# Substitutions in a minibinder against ribonuclease P protein component 4

The target is ribonuclease P protein component 4 from a Candidatus Woesearchaeota archaeon.

Target sequence: MARRNFDIKGIAKERIMELFKEAEKQFDKHSERSKQYVKISLRLAAKSGIRMPKEIRRSYCRNCKSYLVSGKNSKIRTRKGKLVVSCLVCGSHRRMILKPKV

Starting binder: QKYSHLEKLFMIMSEMALMLAYEEMKAKGESTSEVERLIEEYDKAFKEGKFFEMLKVLEKVAKLSDEAKEPFAIAEELYIEIMKEAKKKQ

Backbone model:
């Protein structure tokens, strides 16, 4: 379990990563539960004073908090060196700078 | 130890509830002693594989912490699913 005398921020990051992994596995059967996982993870990150891990920032919608799976409820494309992630649930778009090699 | 998908989710959600409760008490400037004691109680039940006892600890945590209420509700749903799967295997 979490230890109060050491890196709570590191533990929170690890659990958020694990929860997003499980959210992906169960998305087809329990998409609403995957959204709940995103919301809880965001609450934990905020309370722990950490940013959401870079690895999962493309996996949820900042607007409606849906868990996003490319090809199912989101569309990812590139435009002029930027990633554009479109949430098909709420229609929002998010542009991110590509930094794949550096 | 080998855990099912539902059991892994239950444990992750339980840990989220405990961490949220702990951070809430710290942020409010309240004593974390009761949450810390409940974390120890949870850890004991976890080592013994007692999912119902783990859930009972989470219920106590949710009474102390508004932040823990949603993770507890999800853990309760998962517990019910775990028990339903166990009955199908009898």
């Amino acid at each position: 379990m979490a230890r109060r005398n050491f890196d709570i921020k590191g533990i929170a990051k690890e659990r958020i990563m694990e929860l997003f992994k499980e959210a992906e596995k169960q998305f087809d059967k329990h998409s609403e539960r995957s959204k709940q996982y995103v919301k809880i993870s965001l609450r934990l990150a905020a309370k722990s004073g950490i940013r959401m891990p870079k690895e999962i920032r493309r996996s949820y919608c900042r607007n409606c908090k849906s868990y996003l799976v490319s090809g199912k409820n989101s569309k990812i494309r590139t435009r002029k060196g930027k990633l554009v992630v479109s949430c098909l649930v709420c229609g929002s778009h998010r542009r991110m700078i590509l930094k794949p090699k550096v | 130890q080998k855990y099912s998908h539902l059991e892994k989710l239950f444990m992750i959600m339980s840990e989220m509830a405990l961490m949220l409760a702990y951070e809430e008490m710290k942020a409010k400037g309240e004593s974390t002693s009761e949450v810390e004691r409940l974390i120890e109680e949870y850890d004991k039940a976890f080592k013994e594989g007692k999912f119902f006892e783990m859930l009972k600890v989470l219920e106590k945590v949710a009474k102390l912490s508004d932040e823990a209420k949603e993770p507890f509700a999800i853990a309760e749903e998962l517990y019910i699913e775990i028990m339903k799967e166990a009955k199908k295997k009898q």

All structures and outcomes here are computed predictions, and none has been tested experimentally.

## Round 1: H5→Q and I12→H

The modelled interface deteriorates sharply. In the starting binder, H5 only grazes target Q26, while I12 rests against target L19. The variant cannot be placed reliably, perhaps because polar histidine is a poor partner for leucine.

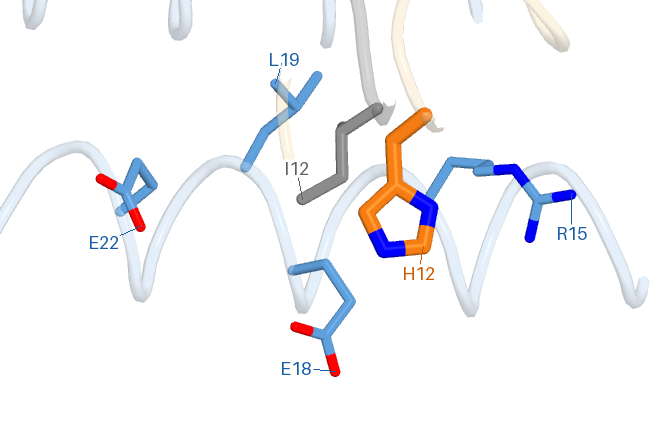
Binder I12→H near target R15, E18, L19 and E22, with the old side chain gray, the new one orange and target residues blue. Only one of the repeated predictions is pictured each time, with dashes for its possible hydrogen bonds; the text follows the consensus of the predictions, so the two can differ.

## Round 2: I12→V and E81→F

This pair is predicted to impair binding severely. Valine is a carbon short of isoleucine and may reach target L19 less well. Binder E81 has no stable contact to lose, but without a dependable pose, neither substitution can be singled out.

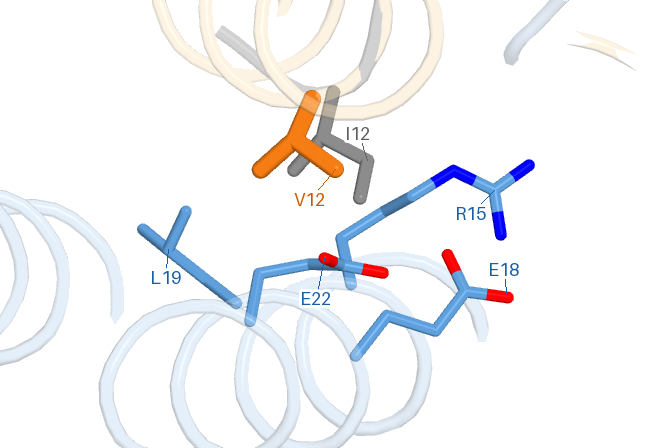
Binder I12→V, overlaid on the earlier pose, near target R15, E18, L19 and E22.

## Round 3: E36→M and E70→I

The variant comes out far behind in the prediction, with its placement uncertain. Neither glutamate holds a steady target contact, so the contacts leave this unexplained.

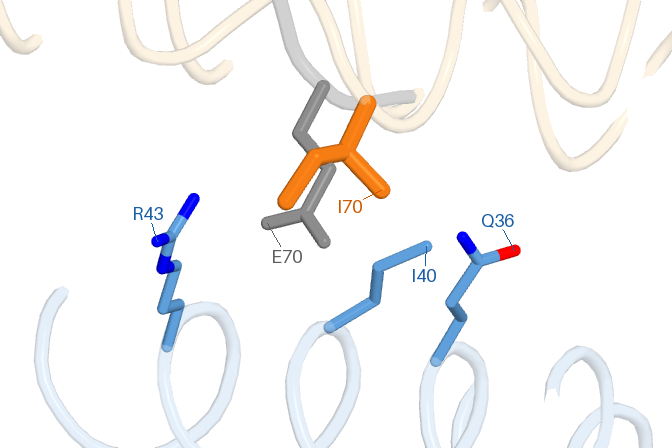
Binder E70→I near target Q36, I40 and R43.

## Round 4: E15→I and E81→R

Much weaker binding is predicted, and no reliable pose emerges. Binder E15 forms a salt bridge with target R15, which isoleucine cannot do. Together the substitutions also make the binder more positive, which may suit this basic target poorly.

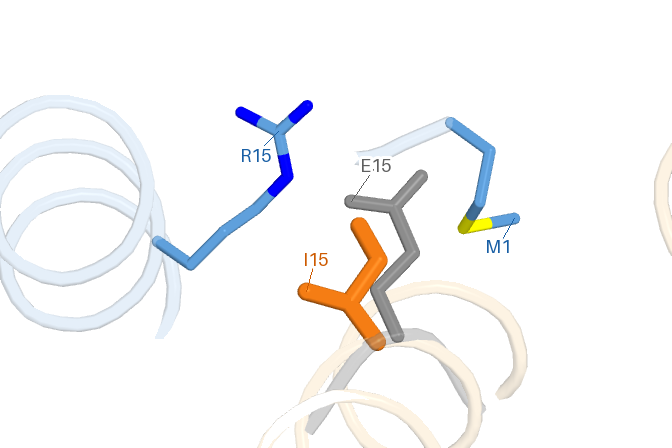
Binder E15→I, overlaid on the earlier pose, near target M1 and R15.

## Round 5: M19→Y and P71→A

These substitutions are predicted to be very harmful. Binder M19 lies against target I11, and tyrosine keeps that contact while also touching target M1 and I8. Position 71 has no steady contact in either form. Touching more residues need not mean a better fit: the ring may sit less comfortably than flexible methionine, or the lost proline may matter.

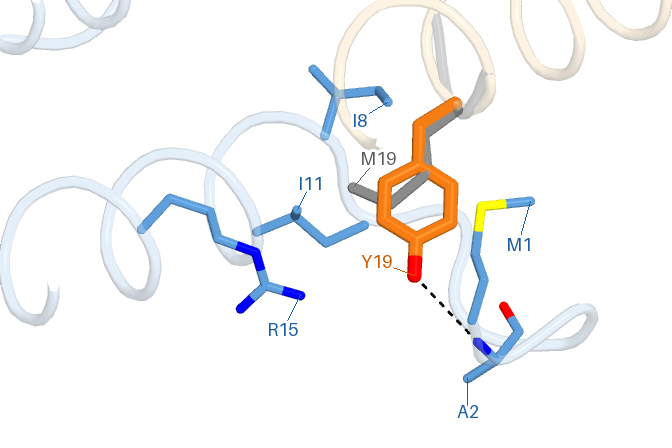
Binder M19→Y, with the old binder overlaid on the new pose, near target M1, I8, I11 and R15.

## Round 6: E67→Q and I74→L

The prediction puts this variant far behind. Neutral glutamine gives up the salt bridge from binder E67 to target K47. Binder I74 only brushes target I40, whereas leucine leans on target R43. Binder L20 and E23 also gain contacts with target I8 and F6, respectively, but these may not make up for the lost charge pair.

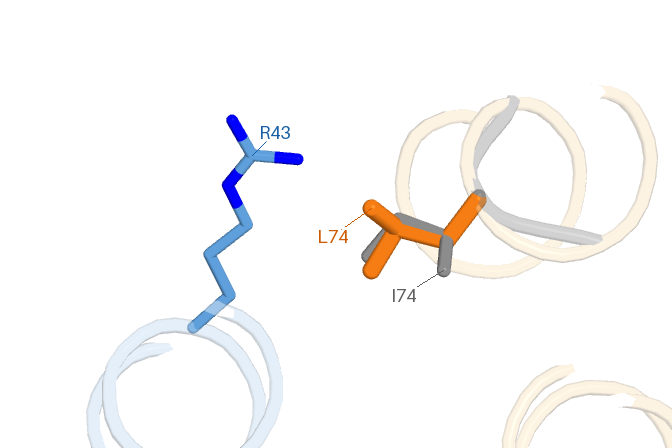
Binder I74→L, with the old binder overlaid on the new pose, beside target R43.

## Round 7: L9→Y and E81→W

Predicted binding weakens drastically, leaving no trustworthy pose. Binder L9 nestles against target L19 and Y37, where a rigid ring may fit badly. The tryptophan replacing binder E81 could also be responsible.

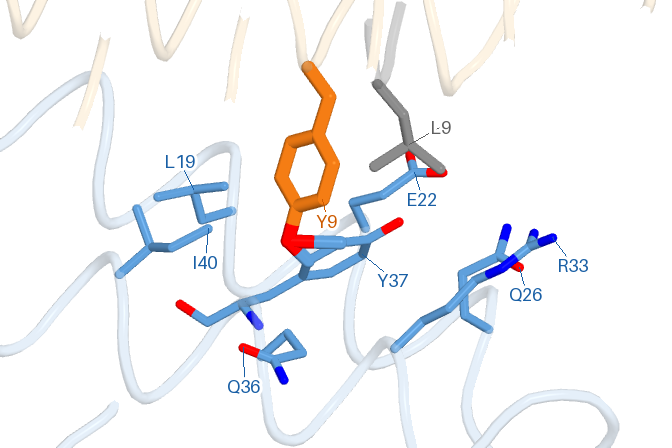
Binder L9→Y near target L19, E22, Q26 and Y37.

## Round 8: E36→F and Y42→F

The modelled interface deteriorates greatly, so the starting binder remains the running best. Neither position has a steady target contact before or after, and the contacts offer no explanation.

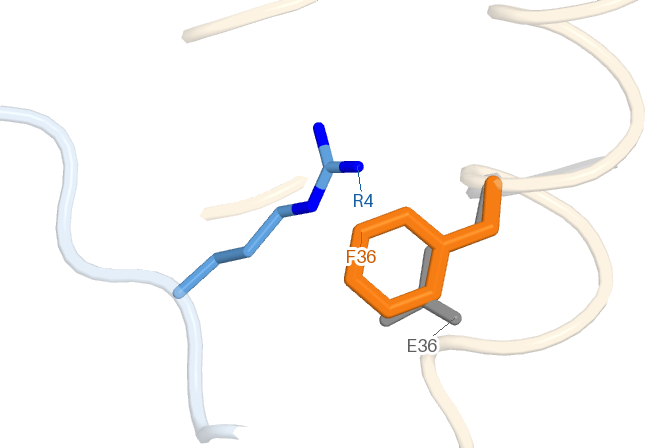
Binder E36→F, with the old binder overlaid on the new pose, near target R4.

## Round 9: K8→R and E67→D

The modelled interface improves, and both substitutions enter the running best. Binder K8 hardly reaches target E22, but arginine, with its broad charged tip, forms a salt bridge with target E18. Binder D67 keeps the bridge to target K47 and adds contact with target R43. Compared with round 6, this suggests that the charge at position 67 matters more than the length.

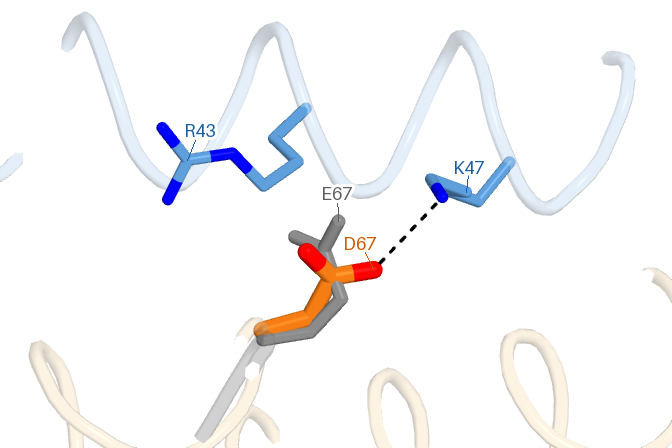
Binder E67→D beside target R43 and K47.

## Round 10: M19→S and E40→I

This variant is predicted to bind far more weakly than the running best, and its position becomes uncertain. Binder M19 now touches target I8, I11, A12, R15 and L44, a mostly hydrophobic patch that small, polar serine probably cannot fill. Binder E40 has no lasting contact.

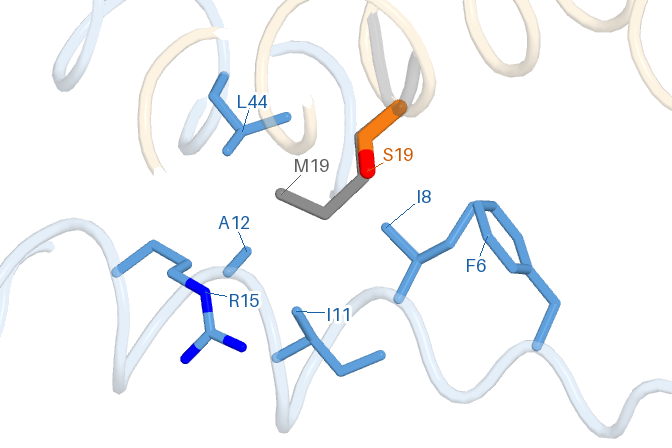
Binder M19→S, overlaid on the earlier pose, near target I8, I11, A12, R15 and L44.

## Round 11: R8→A and I12→K

The pair is predicted to be highly harmful, and no convincing complex forms. Alanine cannot make the bridge from binder R8 to target E18. Binder I12 lies against target R15, E18 and L19, so lysine would bring a positive charge near both a leucine and an arginine.

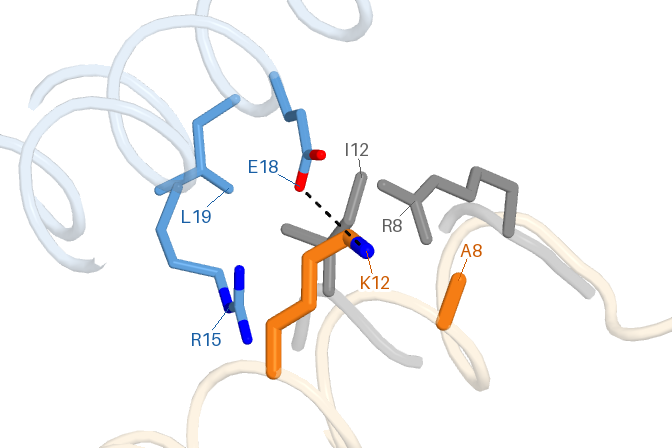
Binder I12→K and R8→A near target R15, E18 and L19.

## Round 12: L9→R and E23→L

The variant comes out ahead in the prediction and becomes the running best. Like the leucine it replaces, binder R9 touches target E22 and Y37, and it adds a salt bridge to E22. Binder L23 keeps the glutamate's contacts with target I8, K47 and S48, plausibly giving I8 a better, nonpolar partner.

The neighbours adjust too. Binder R8 moves its bridge from target E18 to E22, coming close to the like charge of target K25, and binder H5 loses a hydrogen bond to E22.

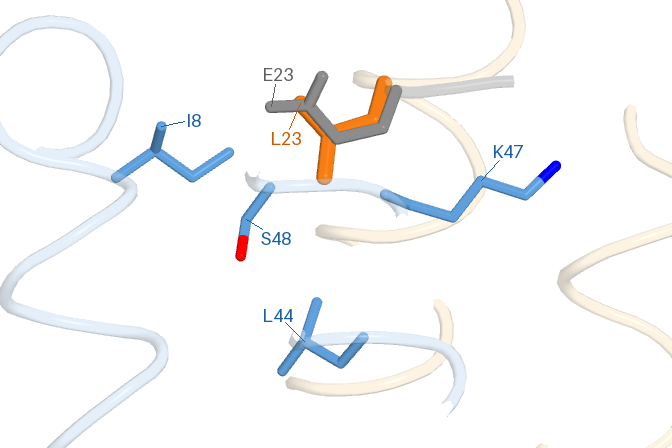
Binder E23→L near target I8, L44, K47 and S48.

## Round 13: L20→H and E70→W

These substitutions are predicted to impair binding heavily, and the pose is unresolved. Binder L20 sits against target R43, L44 and K47, whose hydrocarbon portions probably suit leucine better than histidine. Binder E70 by now touches target I40 and forms a salt bridge with R43, which tryptophan cannot keep.

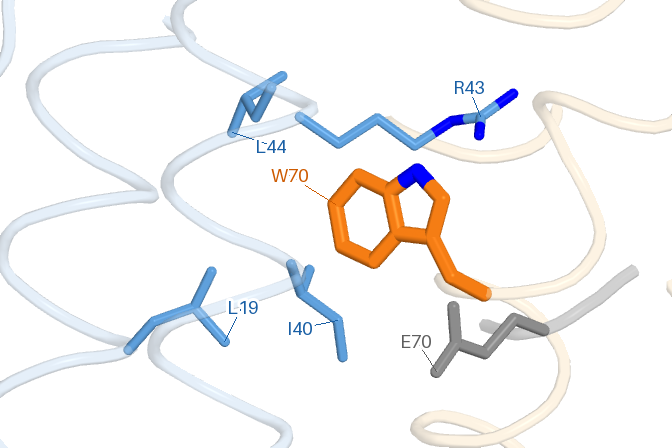
Binder E70→W near target L19, I40, R43 and L44.

## Round 14: R8→N and I12→Y

The modelled interface deteriorates badly, with no dependable placement. Short, neutral asparagine cannot reproduce the salt bridge from binder R8 to target E22. Tyrosine may crowd the spot where binder I12 meets target E18 and L19. Polar, smaller, charged and aromatic replacements for I12 have each fared poorly, though always alongside another substitution.

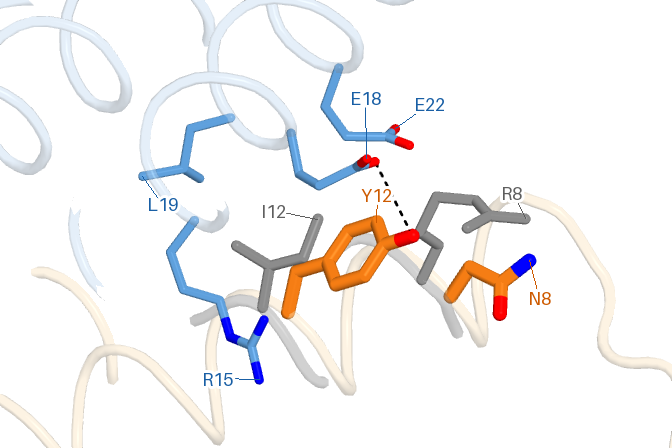
Binder I12→Y and R8→N near target R15, E18, L19 and E22.

## Round 15: H5→K and K69→M

Predicted binding is much weaker. Binder H5 rests against target K25, while lysine only skims target E22, and binder R8 loses some of its contact with E22. Repulsion from K25 is a possible cause. Position 69 has no stable contact either way.

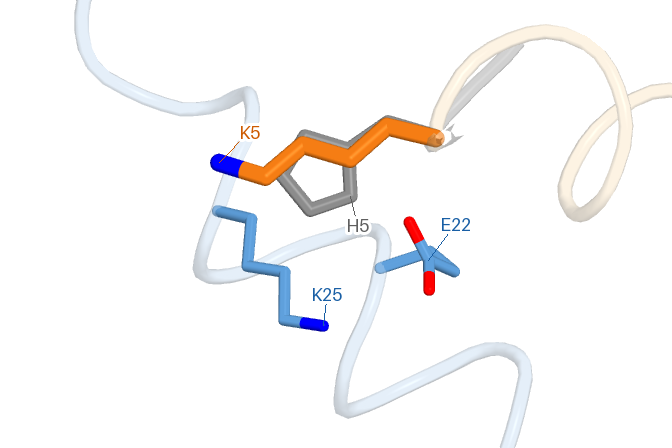
Binder H5→K near target E22 and K25.

## Round 16: M13→I and D43→K

This variant is predicted to bind more tightly, and both substitutions are kept. Binder I13 retains methionine's contacts with target L19 and Y37 but leaves I40. Binder I74 gains contact with I40 as binder E70 loses it, which may give that residue a better hydrophobic partner.

Binder K43 gives up the aspartate's contact with target M1 and its salt bridge to R4, and binder R8 sits less snugly against target E22. With these losses, the contacts explain the improvement only in part.

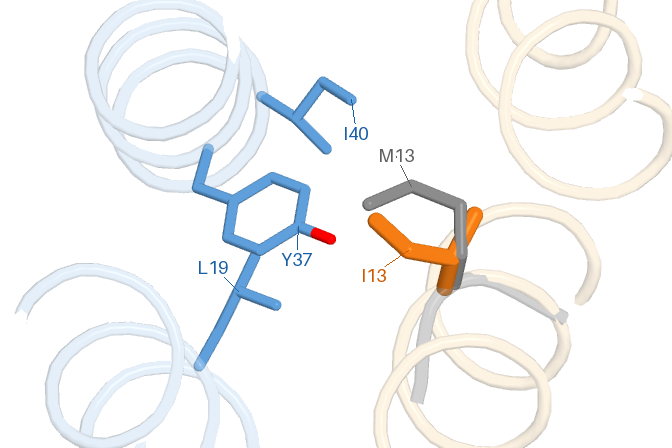
Binder M13→I near target L19, Y37 and I40.

## The final design

The best design overall carries K8→R, L9→R, M13→I, E23→L, D43→K and E67→D. Its interface is modelled with confidence, and it comes out far ahead of the start in the prediction.

Final binder: QKYSHLERRFMIISEMALMLAYLEMKAKGESTSEVERLIEEYKKAFKEGKFFEMLKVLEKVAKLSDDAKEPFAIAEELYIEIMKEAKKKQ

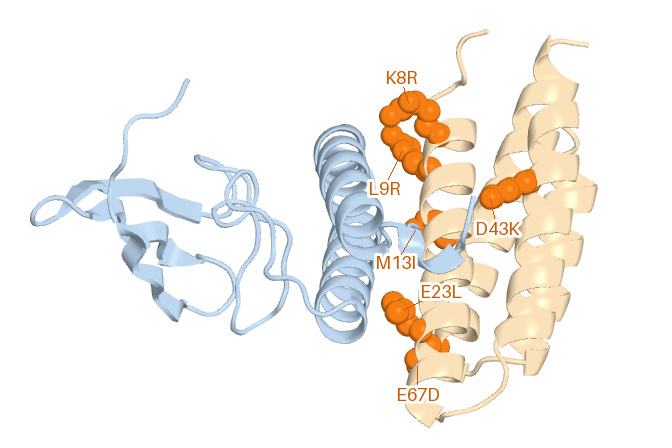
The final complex, with the target pale blue, the binder pale orange and side chains that differ from the start as orange spheres.

## What this target wants from a binder

The predictions favor aliphatic and methionine side chains along the binder's first helix. Binder I12 and I13 cover target L19, and binder M16 spans target I16, L19, I40 and L44. Binder M19, L20 and L23 extend this surface across target I8, I11, L44 and K47. From the fourth helix, binder I74 meets target I40.

Around this core, the predictions favor complementary charges. Arginines at binder positions 8 and 9 pair with target E22, while binder H5 rests against target K25. Acidic residues meet the target's basic ones: binder E15 with R15, D67 with K47, E70 with R43, and both E77 and E81 with R33.

The models argue against removing these charges, putting lysine at binder position 5, shrinking position 12 or 19, and placing polar or aromatic side chains at 12, 19 or 20. Because every substitution was made in a pair, these preferences are inferences about individual positions.